# Editing a nanobody against a GDSL esterase/lipase

The most distinctive residue of this site is a loop phenylalanine, which the starting nanobody (VHH) surrounded with both framework and CDR side chains. The target is a GDSL esterase/lipase from Pentapetalae, possibly a single domain of it. All structures and binding effects described here were predicted, and none was measured.

Target sequence: MDDTHDLWGEGARRIVVGGLPPMGCLPGVITLNSPNEFQPRGCIDKYNSAARDYNKLLQSQLVSMQSGLANFGARIAYVDLYGPVMELIREPTKFGLKEIFKGCCGTGYLEVTFLCNPLSYVCPDANKYMFWDSIHPTEKTYSYVFDTLHPILDFLLKP

Starting nanobody: QVQLQESGGGLVQAGGSLRLSCTASGRTYGIIGMGWFRQAPGKEREFVATVRVLGELKDYADSVKGRFTISRDNAKNTVYLQMNSLKPEDTAVYYCAAKSPDRRSGEDYAQYWGQGTQVTVSS

Structure prediction before any mutation:
């Protein structure tokens, strides 16, 4: 191990930047953008396309920033949130999910944190749901996404 | 626990107009959409028009676009279907539908139906 000031110089600048998830698959976005409530729910393509475009531009900008900051010992990592979330949506039964387009709290179509109160209906098993409410993932969904981060965190924390 | 009552059906000549209404009663506070379906004798019930409560977006079956207009009276929990340029092919029982939380389960939206109103378009 070198002198402590060398470790300080190398290890002090670790930055993680997460991209957008598939925004068109949020239950609230589906509800507000589906003109016919009597048809099956599905992701809203234009919002997913916008998220992919934003993430592509973000990644390009992070590469430029990394190049400019390399002399200062900075390490920037991009976290893909879009891919893992879309995998759950494409293959929900593989991951033990029964409901991916509505939340566990209330009806799951429009509820947000403050509309989920002690009097609200809560689904029997949140572990079968991708979303807690109309915009927030369940703990199971968070846990899966965080498990995909291990290689990125391992890379960032290496000397 | 939503009850739907249709009115305004009847007999009309081809080219004529009718206006259907549907009033929701009971537990109406959670309704997110109302609409119309129809069923001709010997056929499956088919979608006609819907209006979303939030944002008031509208959707129509291709067969009625430009001829039918759905609208909603926010104060009365009432949806209307203005049917213009009626054709004999529009002859059917018209059913009002609403999508609202199911009180028994609480976890899902359910579709509620009226008893239907007959529309007959003569040649």
């Amino acid at each position: 191990m070198d002198d402590t000031h060398d470790l300080w110089g190398e290890g002090a600048r670790r930055i993680v930047v997460g991209g957008l998830p598939p925004m068109g698959c949020l239950p609230g976005v589906i509800t507000l953008n589906s003109p016919n409530e009597f048809q099956p729910r599905g992701c809203i393509d234009k919002y997913n396309s916008a998220a992919r475009d934003y993430n592509k531009l973000l990644q390009s900008q992070l590469v430029s920033m990394q190049s400019g900051l390399a002399n200062f010992g900075a390490r920037i990592a991009y976290v893909d949130l879009y891919g893992p979330v879309m995998e759950l949506i494409r293959e929900p039964t593989k991951f033990g999910l029964k409901e991916i387009f509505k939340g566990c709290c209330g009806t799951g179509y429009l509820e947000v944190t403050f509309l989920c109160n002690p009097l609200s209906y809560v689904c029997p098993d949140a572990n079968k749901y991708m979303f807690w409410d109309s915009i927030h993932p369940t703990e199971k969904t968070y846990s899966y996404v965080f498990d995909t981060l291990h290689p990125i965190l391992d890379f960032l924390l290496k000397p | 626990q939503v009850q739907l009552q249709e009115s305004g059906g009847g007999l009309v000549q081809a080219g004529g107009s009718l206006r259907l209404s549907c009033t929701a009663s009971g537990r109406t506070y959670g309704i997110i959409g109302m609409g119309w379906f129809r069923q001709a004798p010997g056929k499956e019930r088919e979608f006609v028009a819907t209006v979303r409560v939030l944002g008031e977006l509208k959707d129509y079956a291709d067969s009625v676009k430009g001829r039918f207009t759905i609208s909603r009276d926010n104060a009365k929990n009432t949806v209307y279907l203005q049917m213009n340029s009626l054709k004999p092919e529009d002859t059917a029982v018209y059913y009002c539908a609403a999508k609202s939380p199911d009180r028994r389960s609480g976890e899902d939206y359910a579709q509620y139906w009226g008893q239907g109103t007959q529309v007959t378009v003569s040649s």

Numbering is sequential along each chain and follows no antibody scheme. The phenylalanine is target F38, and at the start it touched binder F37, T50, A97, K99 and Q111. CDR2 lay along the stretch from target T31 to F38, while CDR3 also reached a second patch around target K102, T107 and Y109. Every edit was made in the binder, and each variant was compared with the template, meaning the best design up to that point.

## Variant 1: L54R and S105R

Due to L54R and S105R, the predicted interaction was undermined. Binder L54 in CDR2 had rested against target L110, and S105 in CDR3 had only grazed target Y121. The variant could not be placed reliably, so its contacts are unknown. Swapping a leucine-to-leucine contact for a charged group is a plausible cost, but either arginine could have been responsible. The starting design remained the template.

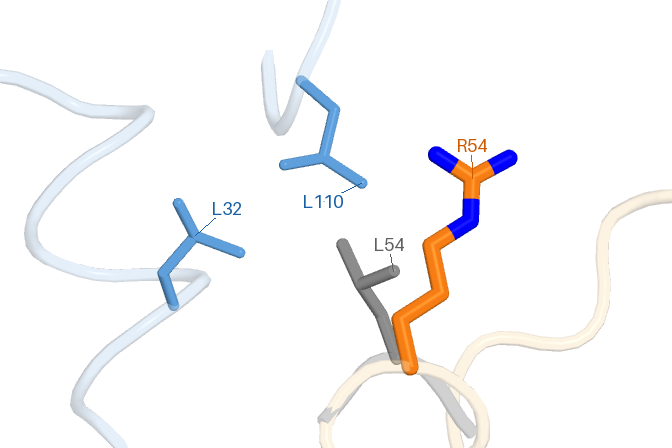
L54R near target L32 and L110, with the variant laid onto the earlier pose (old side chain gray, new one orange, target residues blue). Here and below, any dashes link polar atoms that lie close in one sampled model; some don't hold up in repeat predictions, and the text doesn't count them.

## Variant 2: G33A, R52K and P101F

With G33A, R52K and P101F, the predicted affinity for the target increased. In CDR1, the new methyl of A33 met target E37, which glycine had hardly reached. In CDR2, K52 kept the arginine's hydrogen bond to the target T31 backbone, added one to the S34 backbone and formed a salt bridge with E37. Its packing shifted from T31 and L32 toward P35. In CDR3, F101 covered target G106 as well as T107.

Lysine's compact charged tip seems well suited to backbone carbonyls beside a carboxylate, although the gain belongs to the three edits together. All were carried forward.

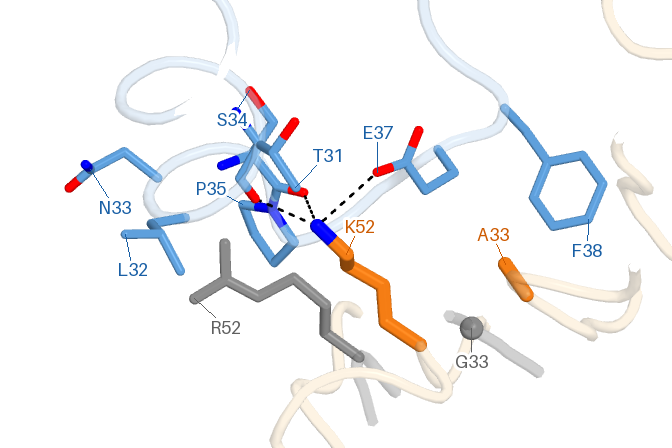
R52K and G33A beside the target stretch from T31 to F38.

## Variant 3: L54V, L57R and F101Y

Put simply, L54V, L57R and F101Y made the modelled binder stick far less tightly. In the template, binder L54 touched target L32 and L110, L57 lay against P35, and F101 covered G106 and T107. No dependable pose emerged for the variant. Shortening one leucine, charging the other and adding a ring hydroxyl could each have disturbed a largely nonpolar contact. The template was kept.

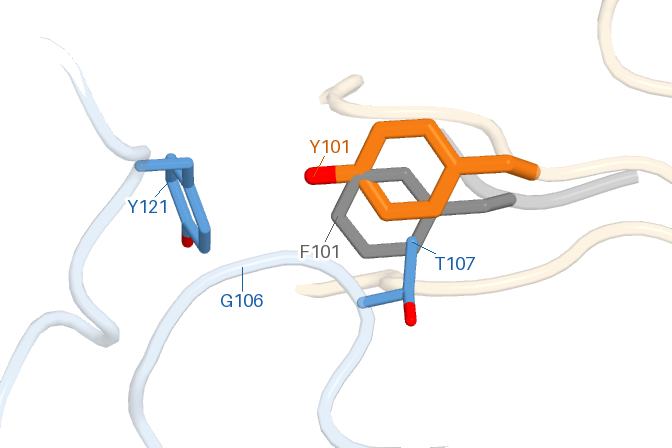
F101Y with target G106, T107 and Y121.

## Variant 4: Y29S, I32L and E107N

The complex with the Y29S, I32L and E107N variant was predicted to hold about as tightly as the template's. Binder positions 29 in CDR1 and 107 in CDR3 had no consistent target contact before or after. Binder L32 retained the isoleucine's contact with target Y109 but lost E37, while the binder's own Y109 picked up target K102. These small exchanges may have cancelled out, and none of the edits was kept.

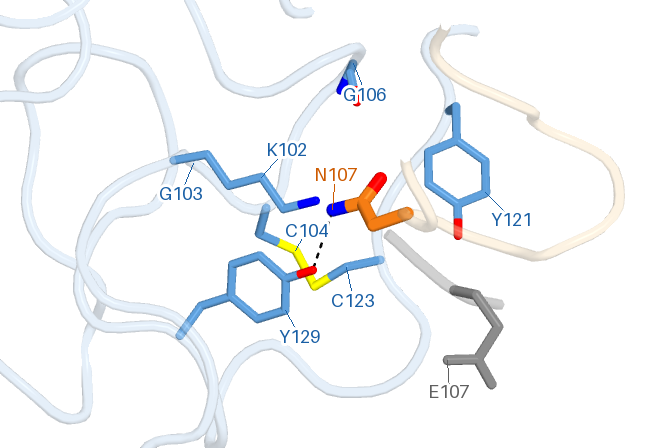
E107N near target K102, G103, G106, Y121 and Y129, with the old binder laid onto the new pose.

## Variant 5: F101L, R103Y and Y109T

Modelled engagement of the target by the F101L, R103Y and Y109T variant persisted essentially unchanged. All three edits were in CDR3. L101 touched target T107 and Y109 instead of G106 and T107, and position 103 moved from target Y121 to T107. Binder T109 still met target Y109 but lost the tyrosine's packing and hydrogen bond at T107. The loop apparently redistributed its contacts without net benefit, so the template stayed.

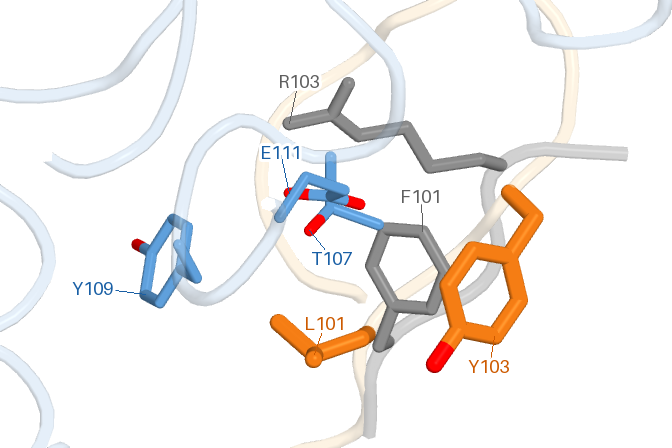
R103Y and F101L with target T107, Y109 and E111, the old binder laid onto the new pose.

## Variant 6: A33W and K58T

Compared with the template, A33W and K58T produced much looser predicted binding. Binder A33 had sat directly against target E37, whereas K58 in CDR2 only brushed P35. The variant's position on the target was uncertain. An indole in place of a methyl suggests crowding, though K58T was not tested separately. Both edits were dropped.

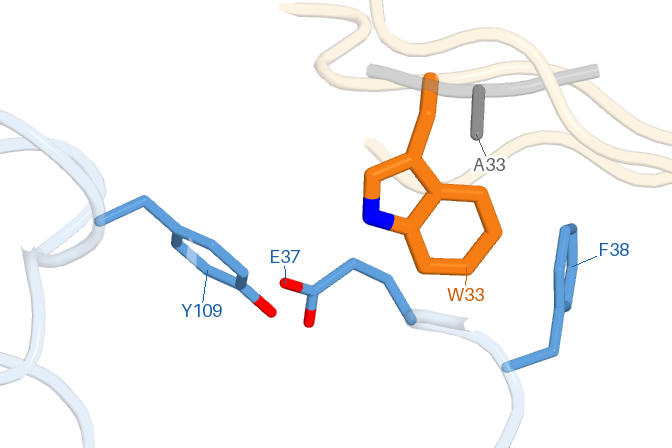
A33W with target E37, F38 and Y109.

## Variant 7: E107N and Y109T

Due to E107N and Y109T, the modelled interaction was reinforced. Where glutamate had made no lasting contact, binder N107 now hydrogen-bonded to target K102 and Y129 and to the backbones of G103 and G106. Its own backbone also bonded to K102, and it nestled against T107 and Y121. Binder T109 gave up the tyrosine's hold on target T107 and only skimmed target Y109, which gained a contact with binder F101 and lost one with I32.

Each edit had already appeared in a neutral variant, alongside other changes. One reading is that removing the bulky tyrosine let CDR3 settle so that position 107 could reach the target loop, where an amide can both donate and accept hydrogen bonds. The pair entered the template.

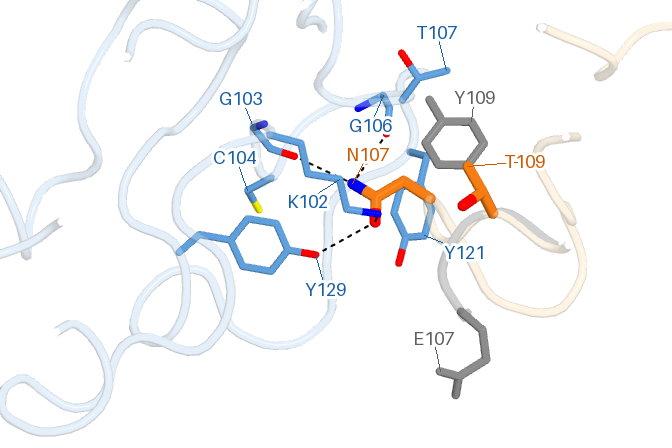
E107N and Y109T with target K102, G103, G106, T107, Y121 and Y129, the old binder laid onto the new pose.

## Variant 8: D59L and F101S

The D59L and F101S variant's computed affinity decreased sharply. Binder D59 in CDR2 had hydrogen-bonded to target N36, and F101 had covered target T107 and Y109. There was no trustworthy pose to inspect. Leucine cannot make that side-chain bond and serine offers little surface, so both patches may have suffered. Neither edit was retained.

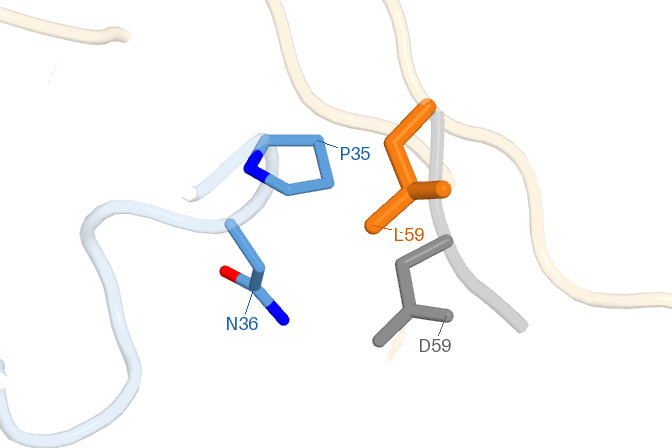
D59L beside target P35 and N36.

## Variant 9: K52L and A97L

In short, K52L and A97L were predicted to make the binder hold the target much less tightly. L52 lost the salt bridge with target E37 and the hydrogen bonds to the T31 and S34 backbones, leaving only glancing contacts. L97 in CDR3 still touched target F38, as alanine had.

Binder I32 and A33 also slipped from E37, toward target Y109 and F38 respectively, and D59 lost its bond to N36. Removing the charge probably mattered, but extra bulk beside F38 could also have displaced the loop. The template was unchanged.

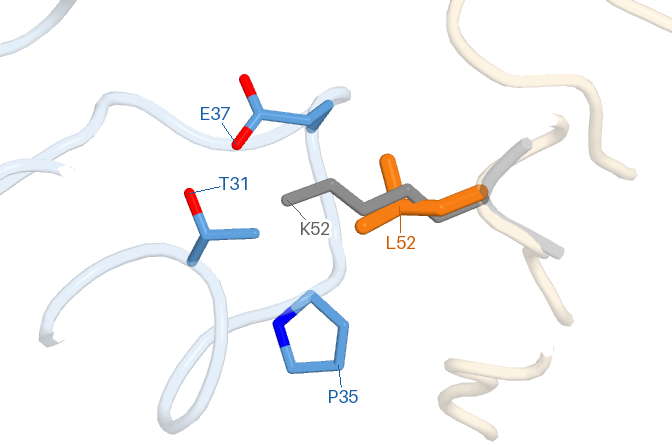
K52L with target T31, P35 and E37, the old binder laid onto the new pose.

## Variant 10: I32N and N107L

With I32N and N107L, the modelled complex held about as tightly as the template's. Binder N32 made only faint contact with target E37 and Y109, and K99 lost its bond to the E37 backbone. L107 gave up the amide's hydrogen bonds but kept its main-chain bond to target K102 and lay against G106, T107 and Y121.

The asparagine network was therefore apparently dispensable, perhaps because a similarly sized leucine compensated through packing. The template was kept.

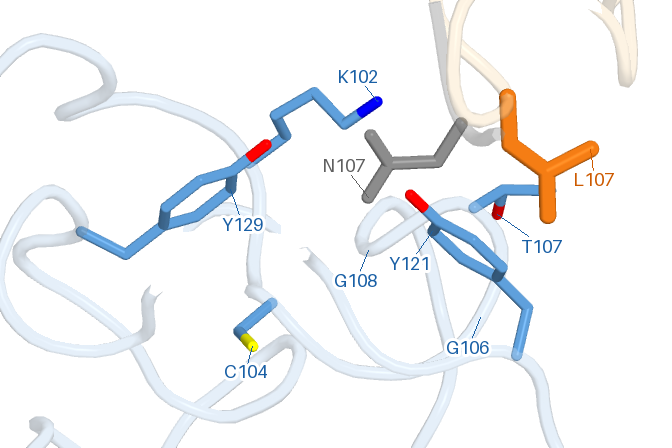
N107L among target K102, G106, T107, Y121 and Y129.

## Variant 11: G35P and T109I

Predicted engagement by the G35P and T109I variant waned severely. Binder G35 in CDR1 had been at the edge of target F38, and T109 at the edge of target Y109. The variant had no convincing placement, and such light contacts do not explain the loss. Proline may have distorted the binder's strand by restricting its backbone and removing an NH. Both edits were discarded.

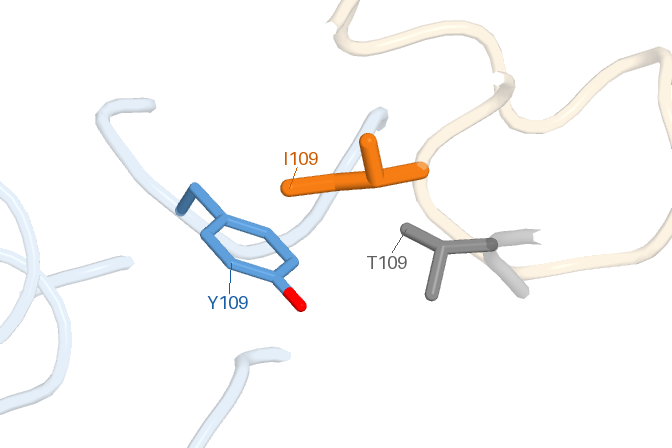
T109I next to target Y109.

## Variant 12: D59T and N107S

Against the template, D59T and N107S gave looser computed binding. Binder T59 bonded to the target P35 backbone instead of N36, L57 lost P35, and A33 gained F38. S107 kept the main-chain bond to target K102 and touched K102 and T107, but lost Y121 and the other hydrogen bonds. Serine may be too small to replace either asparagine's bonding or leucine's packing, though the lost N36 contact is an equally plausible cause. The template stood.

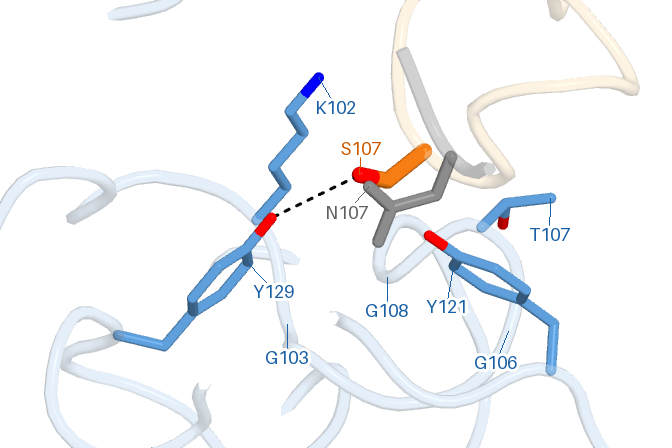
N107S with target K102, G103, G106, T107, Y121 and Y129.

## Variant 13: T50Y, K52N and N107Y

Owing to T50Y, K52N and N107Y, the predicted interaction was badly undermined. Y50 in CDR2 spread across target P35 to F38, where threonine had touched N36 and F38. N52 lost lysine's salt bridge and hydrogen bonds, and binder I32 and A33 left target E37. Binder L54 also lost L110, although new contacts formed with target N33 and Y109.

Y107 kept its main-chain bond to target K102 but lay against Y121, C123 and P124, without the amide's bonds. The added aromatic surface apparently could not offset what was lost, and none of these edits was adopted.

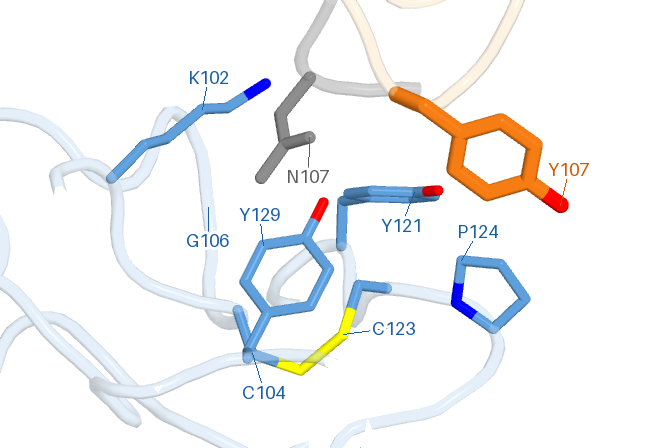
N107Y with target K102, Y121, C123, P124 and Y129.

## Variant 14: G55N and G106P

The expected affinity of the G55N and G106P variant increased. Binder G55 in CDR2 had made no regular contact, whereas N55 hydrogen-bonded to the target L32 backbone, and nearby L57 gained target N33. In CDR3, P106 rested on target Y121, which glycine had merely grazed, while N107 lost its packing against T107.

Proline rings pair well with aromatic faces, and replacing glycine may also have stiffened the loop. The two contributions could not be separated, and both edits joined the template.

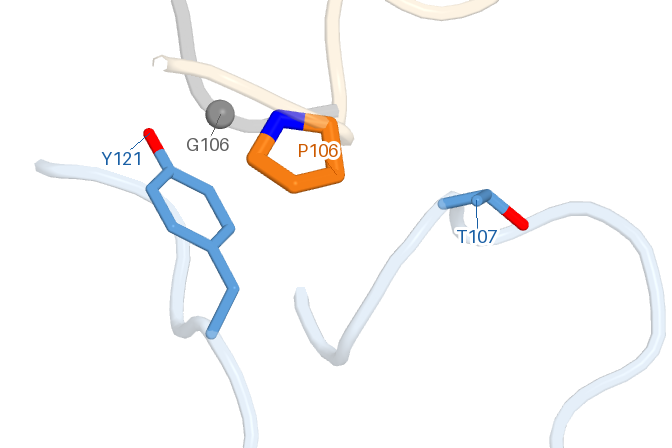
G106P with target T107 and Y121, the old binder laid onto the new pose.

## Variant 15: F101L and N107Q

Simply put, F101L and N107Q left the modelled binder sticking less tightly. L101 preserved the contacts with target T107 and Y109. Q107 only brushed target K102, losing the hydrogen bonds to K102, Y129 and the G103, C104 and G106 backbones, along with the packing against Y121. Binder R103 took over at G103 and C104 and touched T107, while K99 lost its packing against E37.

Since F101L had appeared in a neutral variant, the longer glutamine is the likelier cause, though it was not isolated. The template was retained.

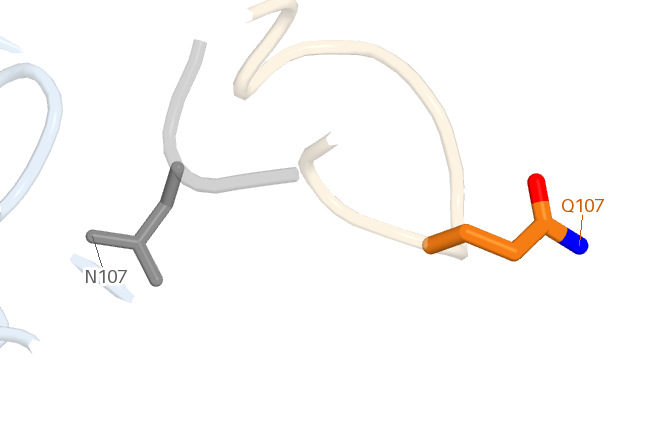
N107Q with the old binder laid onto the new pose, and no target residue close enough to draw.

## Variant 16: D108Y and Q111W

The complex with the D108Y and Q111W variant was predicted to be far weaker than the template's. In CDR3, D108 had formed a salt bridge with target K102, and Q111 had flanked F38. No reliable structure resulted. Tyrosine removed the charge and tryptophan may have crowded F38, so either could account for the drop. Neither was kept.

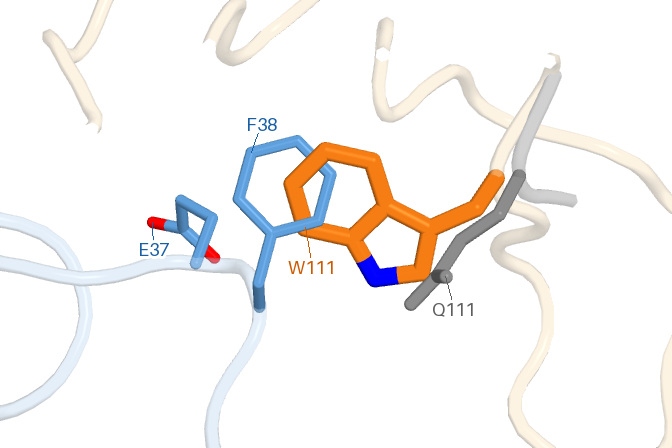
Q111W near target E37 and F38, with the variant laid onto the earlier pose.

## The resulting design

The best design overall was variant 14, carrying G33A, R52K, G55N, P101F, G106P, E107N and Y109T. Its predicted binding was far better than the start's, and its interface was modelled with confidence.

Final nanobody: QVQLQESGGGLVQAGGSLRLSCTASGRTYGIIAMGWFRQAPGKEREFVATVKVLNELKDYADSVKGRFTISRDNAKNTVYLQMNSLKPEDTAVYYCAAKSFDRRSPNDTAQYWGQGTQVTVSS

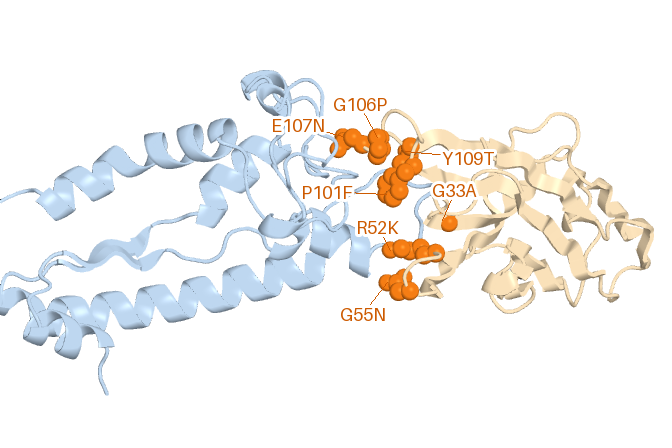
The whole final complex, with the target pale blue, the binder pale orange and side chains that differ from the start as orange spheres.

## What this target wants from a binder

Along target T31 to F38, the predictions favored lysine at binder 52 to pair with E37 and the nearby backbone, aspartate at 59 for N36, and asparagine at 55 for the L32 backbone. Leucines at 54 and 57 supplied nonpolar contact with target L110 and P35. Small residues at binder 33, 35, 50 and 97 suited the space around E37 and F38, alongside binder F37, F47, K99 and Q111.

At the second patch, they favored a hydrophobic residue at binder 101 over target T107 and Y109, proline at 106 against Y121, and aspartate at 108 for K102. Binder 107 did best with a medium-sized side chain, asparagine or leucine, with threonine at 109.

Because the edits came in groups, these preferences are inferences. The changes to avoid, all seen in variants with weaker predicted binding, are added bulk around target E37 and F38, proline at binder 35, arginine in place of the CDR2 leucines, loss of the charges at 52, 59 or 108, and serine, glutamine or tyrosine at 107.